# A helical minibinder on a Planctomycetota ferredoxin

The surface covered by this binder ran from a helix on the target, across a neighbouring loop, and onto several strands and their connecting loops. It combined hydrophobic side chains with exposed backbone and scattered charges. The target was a ferredoxin from Planctomycetota, or possibly one domain of it, and the binder was a three-helix miniprotein of 63 residues.

Target sequence: MKDVKNGKPEVASAAKKAVKLGFGRSSHVLVICMDRKTGKCCKGEAMAEAWKHLKTRCRELRKAGHAPVIRIKSACLDICKAGPIIGVLPDDVWYGFCTPAVIDRIFDEHLAKGDIVNEYVIASNQQTS

Starting binder sequence: DRTLEAFRRLIRALEEAGFGENDPIMKILREVVRLYEAYAENSKRRRIFRKVMKAFIEELLNQ

Structure prediction before any mutation:
């Protein structure tokens, strides 16, 4: 896609990054809370472990030929408890206590089958405003 | 709301770059806006979604 002349340089840059991340192919985005400041929501080791495991699972999906799952780091969400925290979009389902085992369930049950892992849900919006 | 406006700029940038209305990511980004606006009376949820919007902006515009 080459539309640089029809847009600002930042448009072309965002589009290039979006393609690299799999934006045109992905149906889910995982947002992980990265609280690196105090460790109040969980230990920094647990945060690093969760991020690494997310990377591994995303890599496994690509290798298996499945639609990619985009992961995005967020600055501290100020929940400060029940970490590591992962939100699933567009579903608006937020999981806490996301150890590698919980992440596996998110991938294998929620993302693969549409079955929310209710045991670890700390917030969801199943209702309209 | 500076964050919401910047996020809407991101959406427009992706549309200009050729991401269509039915692309899954465009649906996700619009849903983030919808949820943010739907949480008008839930300050905790709005803070979380502002950070979600900032995370997208950083990832896509901070190259």
């Amino acid at each position: 896609m080459k539309d640089v002349k029809n847009g600002k340089p930042e448009v072309a840059s965002a589009a290039k990054k979006a393609v690299k991340l799999g934006f045109g192919r992905s149906s889910h985005v995982l947002v992980i809370c990265m609280d690196r400041k105090t460790g109040k929501c969980c230990k920094g080791e647990a945060m690093a472990e969760a991020w690494k495991h997310l990377k591994t699972r995303c890599r496994e999906l690509r290798k298996a030929g499945h639609a990619p799952v985009i992961r995005i780091k967020s600055a501290c969400l100020d929940i400060c408890k029940a970490g590591p925290i992962i939100g699933v979009l567009p579903d608006d389902v937020w999981y806490g206590f996301c150890t590698p085992a919980v992440i596996d369930r998110i991938f294998d049950e929620h993302l693969a089958k549409g079955d929310i892992v209710n045991e670890y849900v700390i917030a969801s919006n199943q209702q309209t405003s | 709301d500076r964050t919401l406006e910047a996020f809407r700029r991101l959406i427009r940038a992706l549309e200009e770059a050729g991401f269509g209305e039915n692309d899954p990511i465009m649906k996700i980004l619009r849903e983030v806006v919808r949820l943010y606006e739907a949480y008008a009376e839930n300050s905790k949820r709005r803070r979380i979604f502002r950070k979600v919007m900032k995370a997208f902006i950083e990832e896509l515009l901070n190259q």

All structures and binding outcomes here were computational estimates, and none was measured in an experiment.

At the start, the binder's first helix and the loop after it lay against the target's helix. Its second helix ran past target F23 and P90 to D92, and its third crossed target W94, V31 and I72. Each step changed one or more binder residues and was compared with the incumbent, the best design up to that point.

## The first loop and the second helix

The opening step made G18L, and predicted binding was much weaker. Binder G18, in the loop after the first helix, had made no stable contact with the target, and the leucine variant could not be docked with confidence. Glycine can adopt backbone angles that are costly for other residues, so the turn may have depended on it, or the leucine may have lacked room. The starting design remained the incumbent.

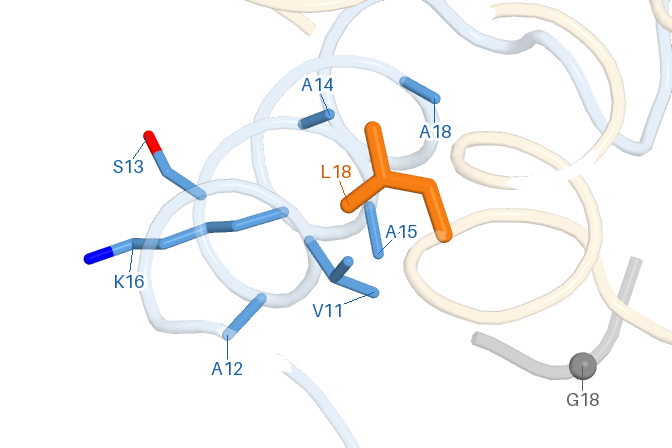
G18L is overlaid on the earlier design's pose near target V11, A14, A15 and A18, with the old side chain in gray, the new one in orange and target residues in blue. In every panel, a dashed line is a polar contact in that particular model; the text counts only contacts that most of the models share.

The next step, E37R in the second helix, left predicted affinity essentially unchanged. Neither the glutamate nor the arginine held a contact with the target, which probably explains why reversing the charge mattered so little. A backbone hydrogen bond appeared elsewhere, between binder E59 and target K17, without any evident benefit. The substitution was not kept.

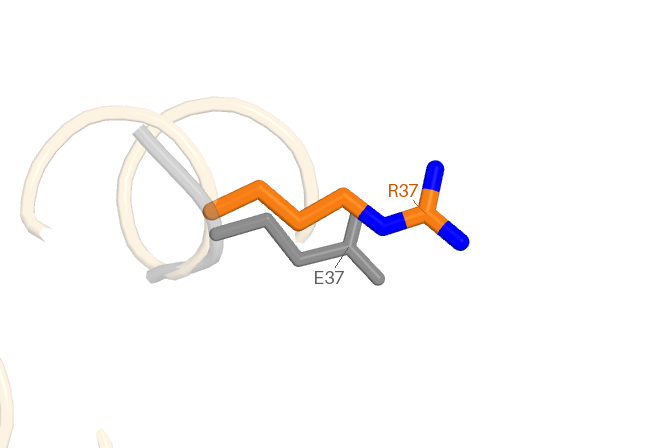
E37R is shown with no target residue near enough to be drawn.

I25A, near the beginning of the same helix, was predicted to strengthen binding. The isoleucine had rested against target F23. Alanine kept that contact and added a hydrogen bond between its own backbone and that of target S26. Around it, binder D23 formed a hydrogen bond to the backbone of target G24, and binder M26 and L29 both reached target F23. The smaller side chain probably let the helix settle closer to the target loop, bringing its neighbours into play. This variant became the incumbent.

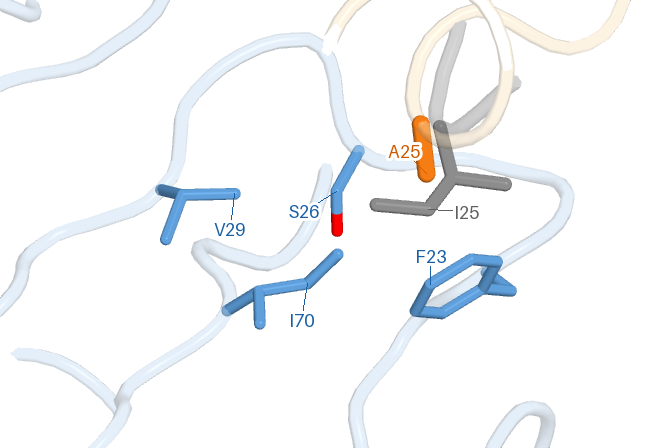
I25A is shown with target F23, S26, V29 and I70.

## The target helix and the edge of the sheet

With A17G+L60I, predicted affinity increased. Binder position 17, at the end of the first helix, only grazed target V11 and A15 as either alanine or glycine. In the third helix, L60 had touched target K17, A18, L21 and F23, whereas I60 kept L21 and F23 and exchanged the others for A14. The differently branched side chain may have fitted this hydrophobic corner better, or glycine may have eased the turn out of the first helix. Their contributions could not be separated, and both were carried forward.

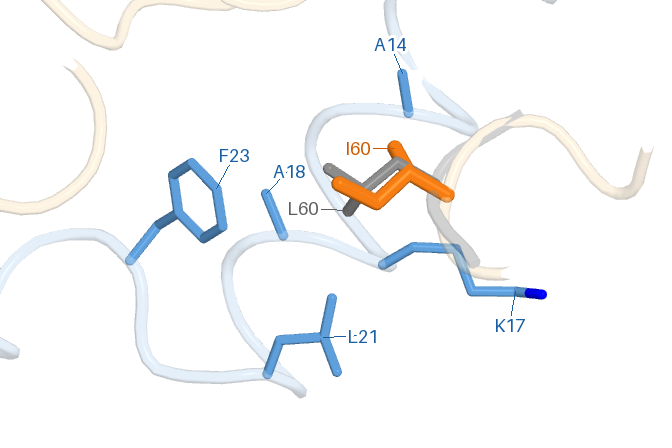
L60I is shown with target A14, K17, A18, L21 and F23.

The following step combined A13I+L14V+F49M, and the predicted effect was positive. In the first helix, A13 had only brushed the target, but the larger I13 lay against target E10 and V11. V14 retained the leucine's contact with target F23 while giving up A14. In the third helix, F49 had touched target L89 and D92, and the flexible methionine instead met target W94.

Binder R9 also gained a salt bridge to target E10, and binder F19 shifted from target A15 toward V19 and G24. Closer seating of the first helix was a plausible reason for the gain, though no single substitution could be credited. All three entered the incumbent.

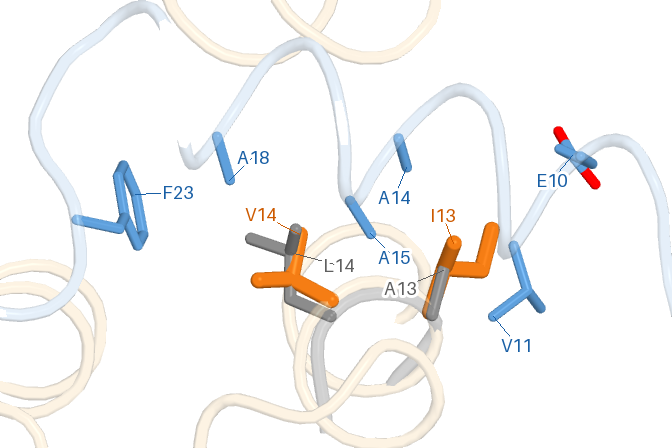
L14V and A13I are shown with target E10, V11, A14, A15, A18 and F23.

Predicted affinity decreased sharply with R9A+E31G+V52Y, and no reliable model of the complex emerged. In the incumbent, binder R9 paired with target E10, E31 rested on target P90, and V52 fitted against target V31 and W94. Alanine could not form the salt bridge, glycine tends to destabilize the middle of a helix, and tyrosine may have been too large for the valine's site. Any of these could have contributed, and the set was discarded.

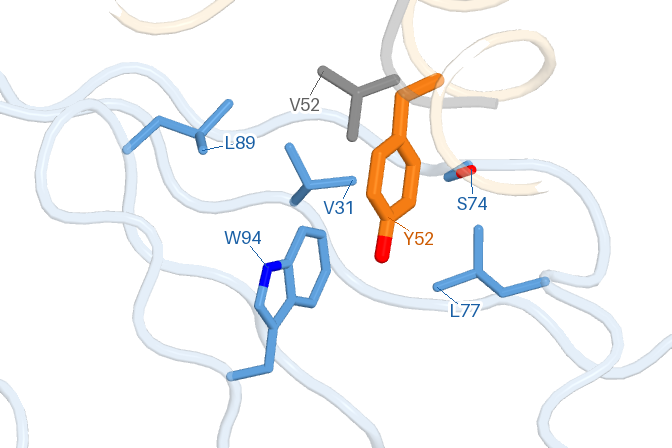
V52Y is shown with target V31, S74, L77, L89 and W94.

## Polar contacts along the target's loops

D23L+R47Y+K51R made no appreciable difference to predicted binding. In the binder's first loop, L23 lost the aspartate's hydrogen bond to target G24 and only skimmed the surface. In the third helix, Y47 packed against target L77 and D78, which the arginine had hardly reached. R51 still touched target L77 but lacked the lysine's salt bridge to D78 and hydrogen bond to the C76 backbone. The bond between binder A25 and target S26 also disappeared. New packing may have offset the polar losses, or those bonds may have been worth little. The incumbent stayed.

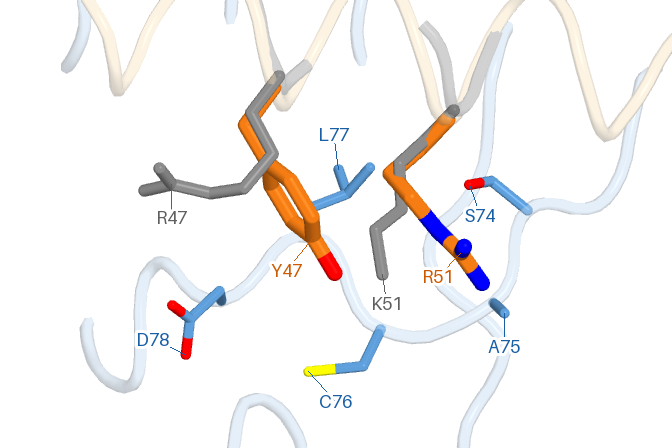
K51R and R47Y are shown with target S74, A75, C76, L77 and D78.

For E31K in the second helix, the predicted effect was neutral. Lysine preserved the packing on target P90 and added a hydrogen bond to its backbone. Meanwhile, binder R45 lost its salt bridge to target D92, and binder I28 lost touch with target S27. Both glutamate and lysine have a nonpolar stem that can lie against proline, which may explain why either charge was tolerated. E31 was retained.

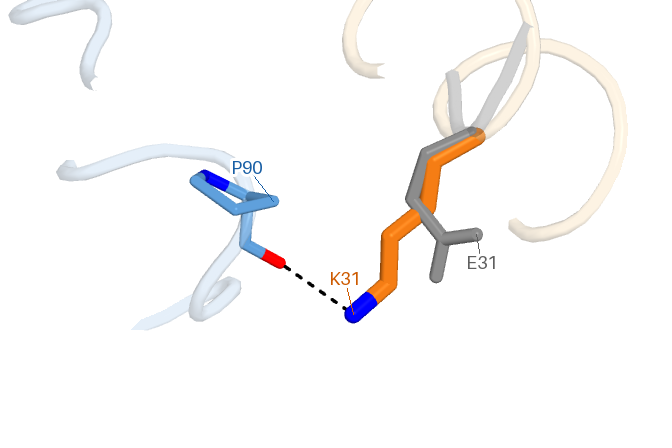
E31K is shown beside target P90.

## Around target I72 and S74

The step V14H+D23R+E59L was predicted to weaken binding substantially. Binder H14 no longer touched target F23, and R23 lost the aspartate's bond to target G24. In the third helix, L59 kept the glutamate's contact with target I72 but not with L21. Binder R9 and I13 also lost their hold on target E10 and V11, suggesting that a polar ring at position 14 had unseated the first helix. The other substitutions could have shared responsibility, and none was adopted.

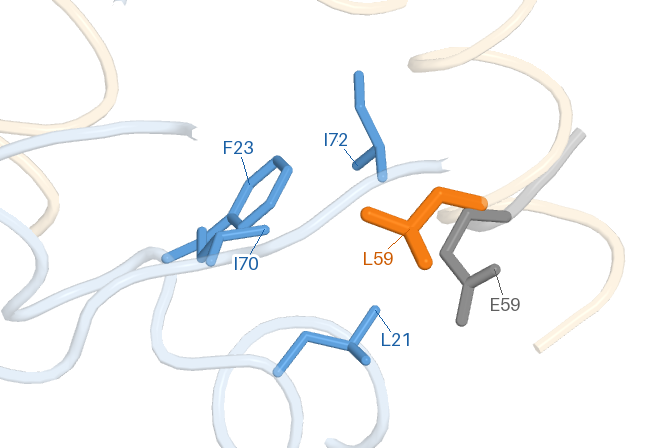
E59L is shown with target L21, F23, I70 and I72.

A55D, alone in the third helix, was expected to hurt binding badly. Alanine had sat against target S74. Aspartate kept that contact, added a hydrogen bond to it and reached target I72, while the distant salt bridge between binder R9 and target E10 was lost. The new local contacts did not explain the result by themselves. A likely cost was stripping water from a charged group beside the hydrophobic I72, a penalty that hydrogen bonding to serine need not repay. A55 stayed in place.

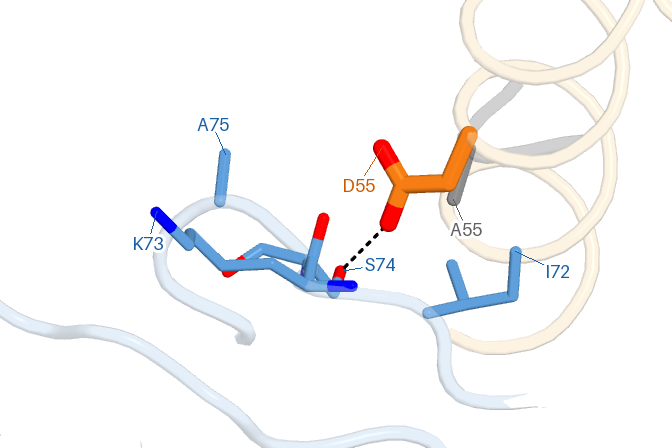
A55D is shown with target I72, K73, S74 and A75.

Predicted binding was also far weaker with R45Q+A55Q+E59D, all in the third helix. Q45 gave up the arginine's salt bridge to target D92 and merely brushed the target's tail. Q55 moved off target S74 onto I72 and K73, and the shorter D59 made only glancing contact with target K17, L21 and I72. Binder V52 lost target W94, although F56 gained target I70. The helix seemed to have shifted, consistent with position 55 having little room for a larger polar residue, but this step did not isolate that cause. The incumbent was unchanged.

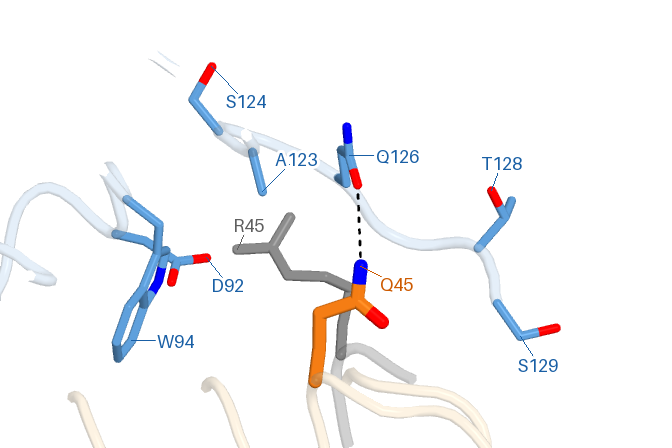
R45Q is shown with target D92, W94, A123, S124, Q126, T128 and S129.

## Beside target V11 and across the central patch

G17F decreased predicted affinity. Where glycine had grazed target V11 and A15, phenylalanine packed against A15, but several other contacts vanished: binder E16 with target V11, binder F19 with target A18, and binder I28 with target S27. The ring may have propped the end of the first helix away from the surface, costing more than it added. The glycine was kept.

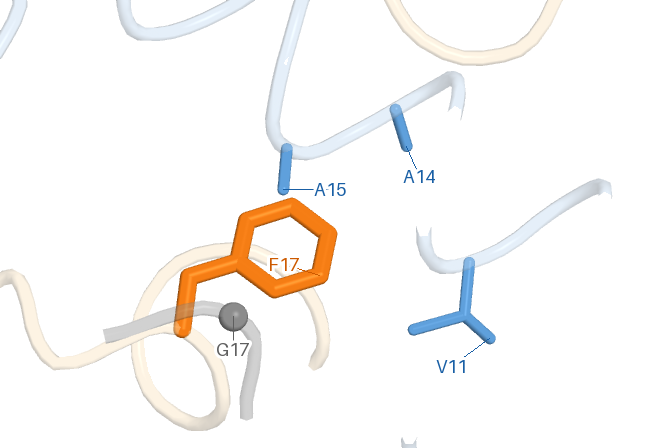
G17F is shown with target V11, A14 and A15.

The predicted effect of G17E+I28V was negative as well. Binder E17 lay against target V11 and A15, while binder I13 lost target E10 and binder E16 again lost V11. In the second helix, the shorter V28 held target V29, L89 and P90 but no longer reached S27 or H28. Binder P24 picked up target R25 and S26. The pattern fitted crowding at position 17, although reduced packing at position 28 could also have mattered. Neither substitution was carried forward.

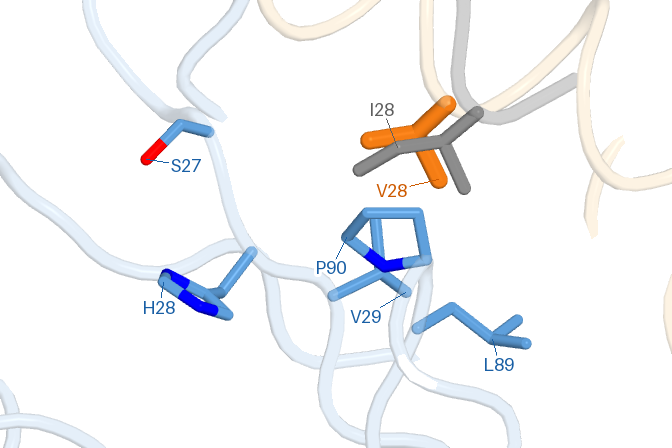
I28V is shown with target S27, H28, V29, L89 and P90.

With E31L+F56Y, predicted binding fell steeply, and the binder's placement became uncertain. Binder E31 had rested on target P90, while F56 in the third helix had nestled among target F23, V29 and I72. Tyrosine would put a hydroxyl group into that hydrophobic site, perhaps without a bonding partner. This was a plausible cause, especially as position 31 had tolerated lysine, but leucine there was never tested alone. The pair was dropped.

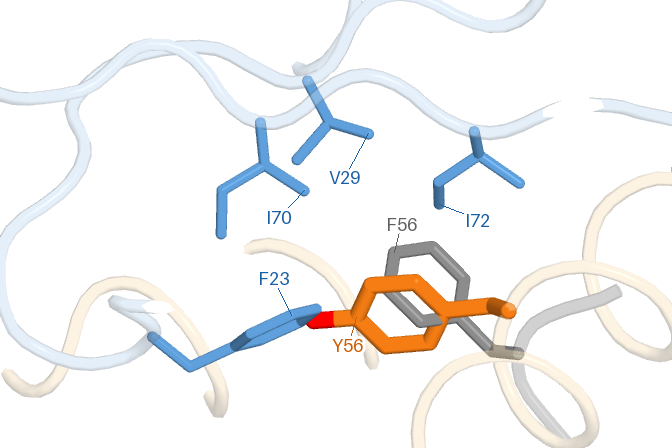
F56Y is shown with target F23, V29, I70 and I72.

E16L, in the first helix, left predicted binding about the same. Leucine maintained the glutamate's contact with target V11 but could not form its salt bridge to target K8. That ion pair, at the rim of the interface, may have contributed little because water competes well for exposed charges. The incumbent kept E16.

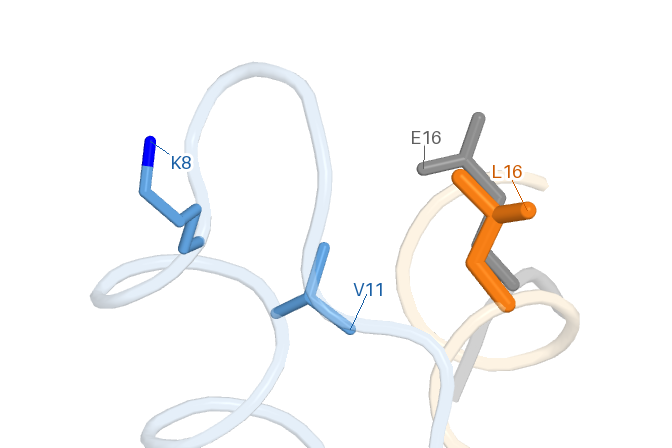
E16L is shown with target K8 and V11.

F19V+L29M was predicted to weaken binding. In the binder's first loop, F19 had spanned target A18, V19, F23 and G24, whereas the valine reached only F23. In the second helix, M29 touched target F23 just as leucine had. Binder A25 lost its backbone bond to target S26, and binder I28 and E31 lost target S27 and P90, respectively. Removing the broad aromatic ring was the more apparent cost, though methionine could have helped displace the second helix. Both were rejected.

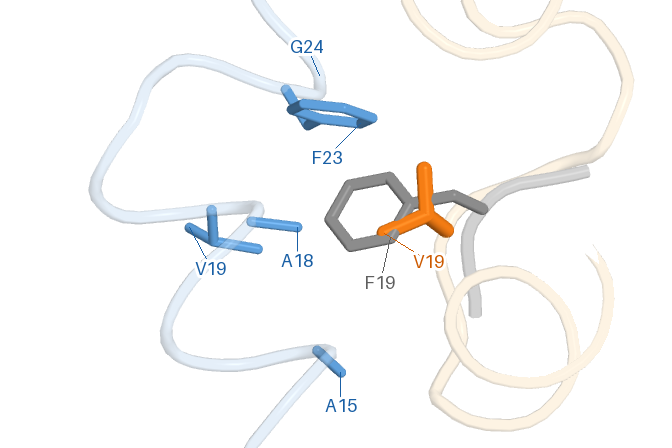
F19V is shown with target A15, A18, V19, F23 and G24.

## The interface as a whole

The best design overall carried A13I+L14V+A17G+I25A+F49M+L60I. Its predicted binding was much stronger than that of the starting design, and its interface was modelled with confidence.

Final binder sequence: DRTLEAFRRLIRIVEEGGFGENDPAMKILREVVRLYEAYAENSKRRRIMRKVMKAFIEEILNQ

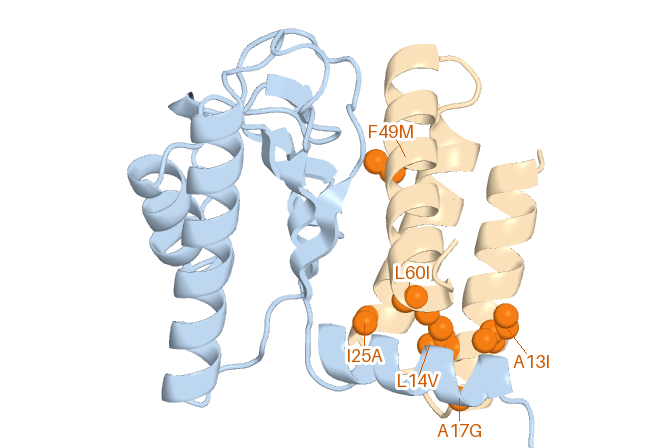
The final complex is shown with the target in pale blue, the binder in pale orange and the side chains that differ from the start as orange spheres.

The predictions favored a hydrophobic cluster around target F23, supplied by binder V14, F19, A25, M26, L29, F56 and I60. Nonpolar side chains also covered the neighbouring surfaces: binder I13 on target V11, I28 on target V29, L89 and P90, and I48, M49 and V52 around target W94. Many of these were changed only in combination or not at all, so their individual importance remained uncertain.

Where the chains approached closely, the predictions favored small binder residues: glycine at 17 and 18, and alanine at 25 and 55. At the rim, the best design paired binder R9, E16, R45 and K51 with target E10, K8, D92 and D78. Each of the last three pairs was lost in some variant with little predicted change, and binder positions 31 and 37 accepted either charge.

The clearest things to avoid, according to the predictions, were bulk at binder positions 17 and 18 and an acidic side chain at 55. Combined substitutions also cautioned against histidine at 14, tyrosine at 52 or 56, and smaller side chains at 19 or 28.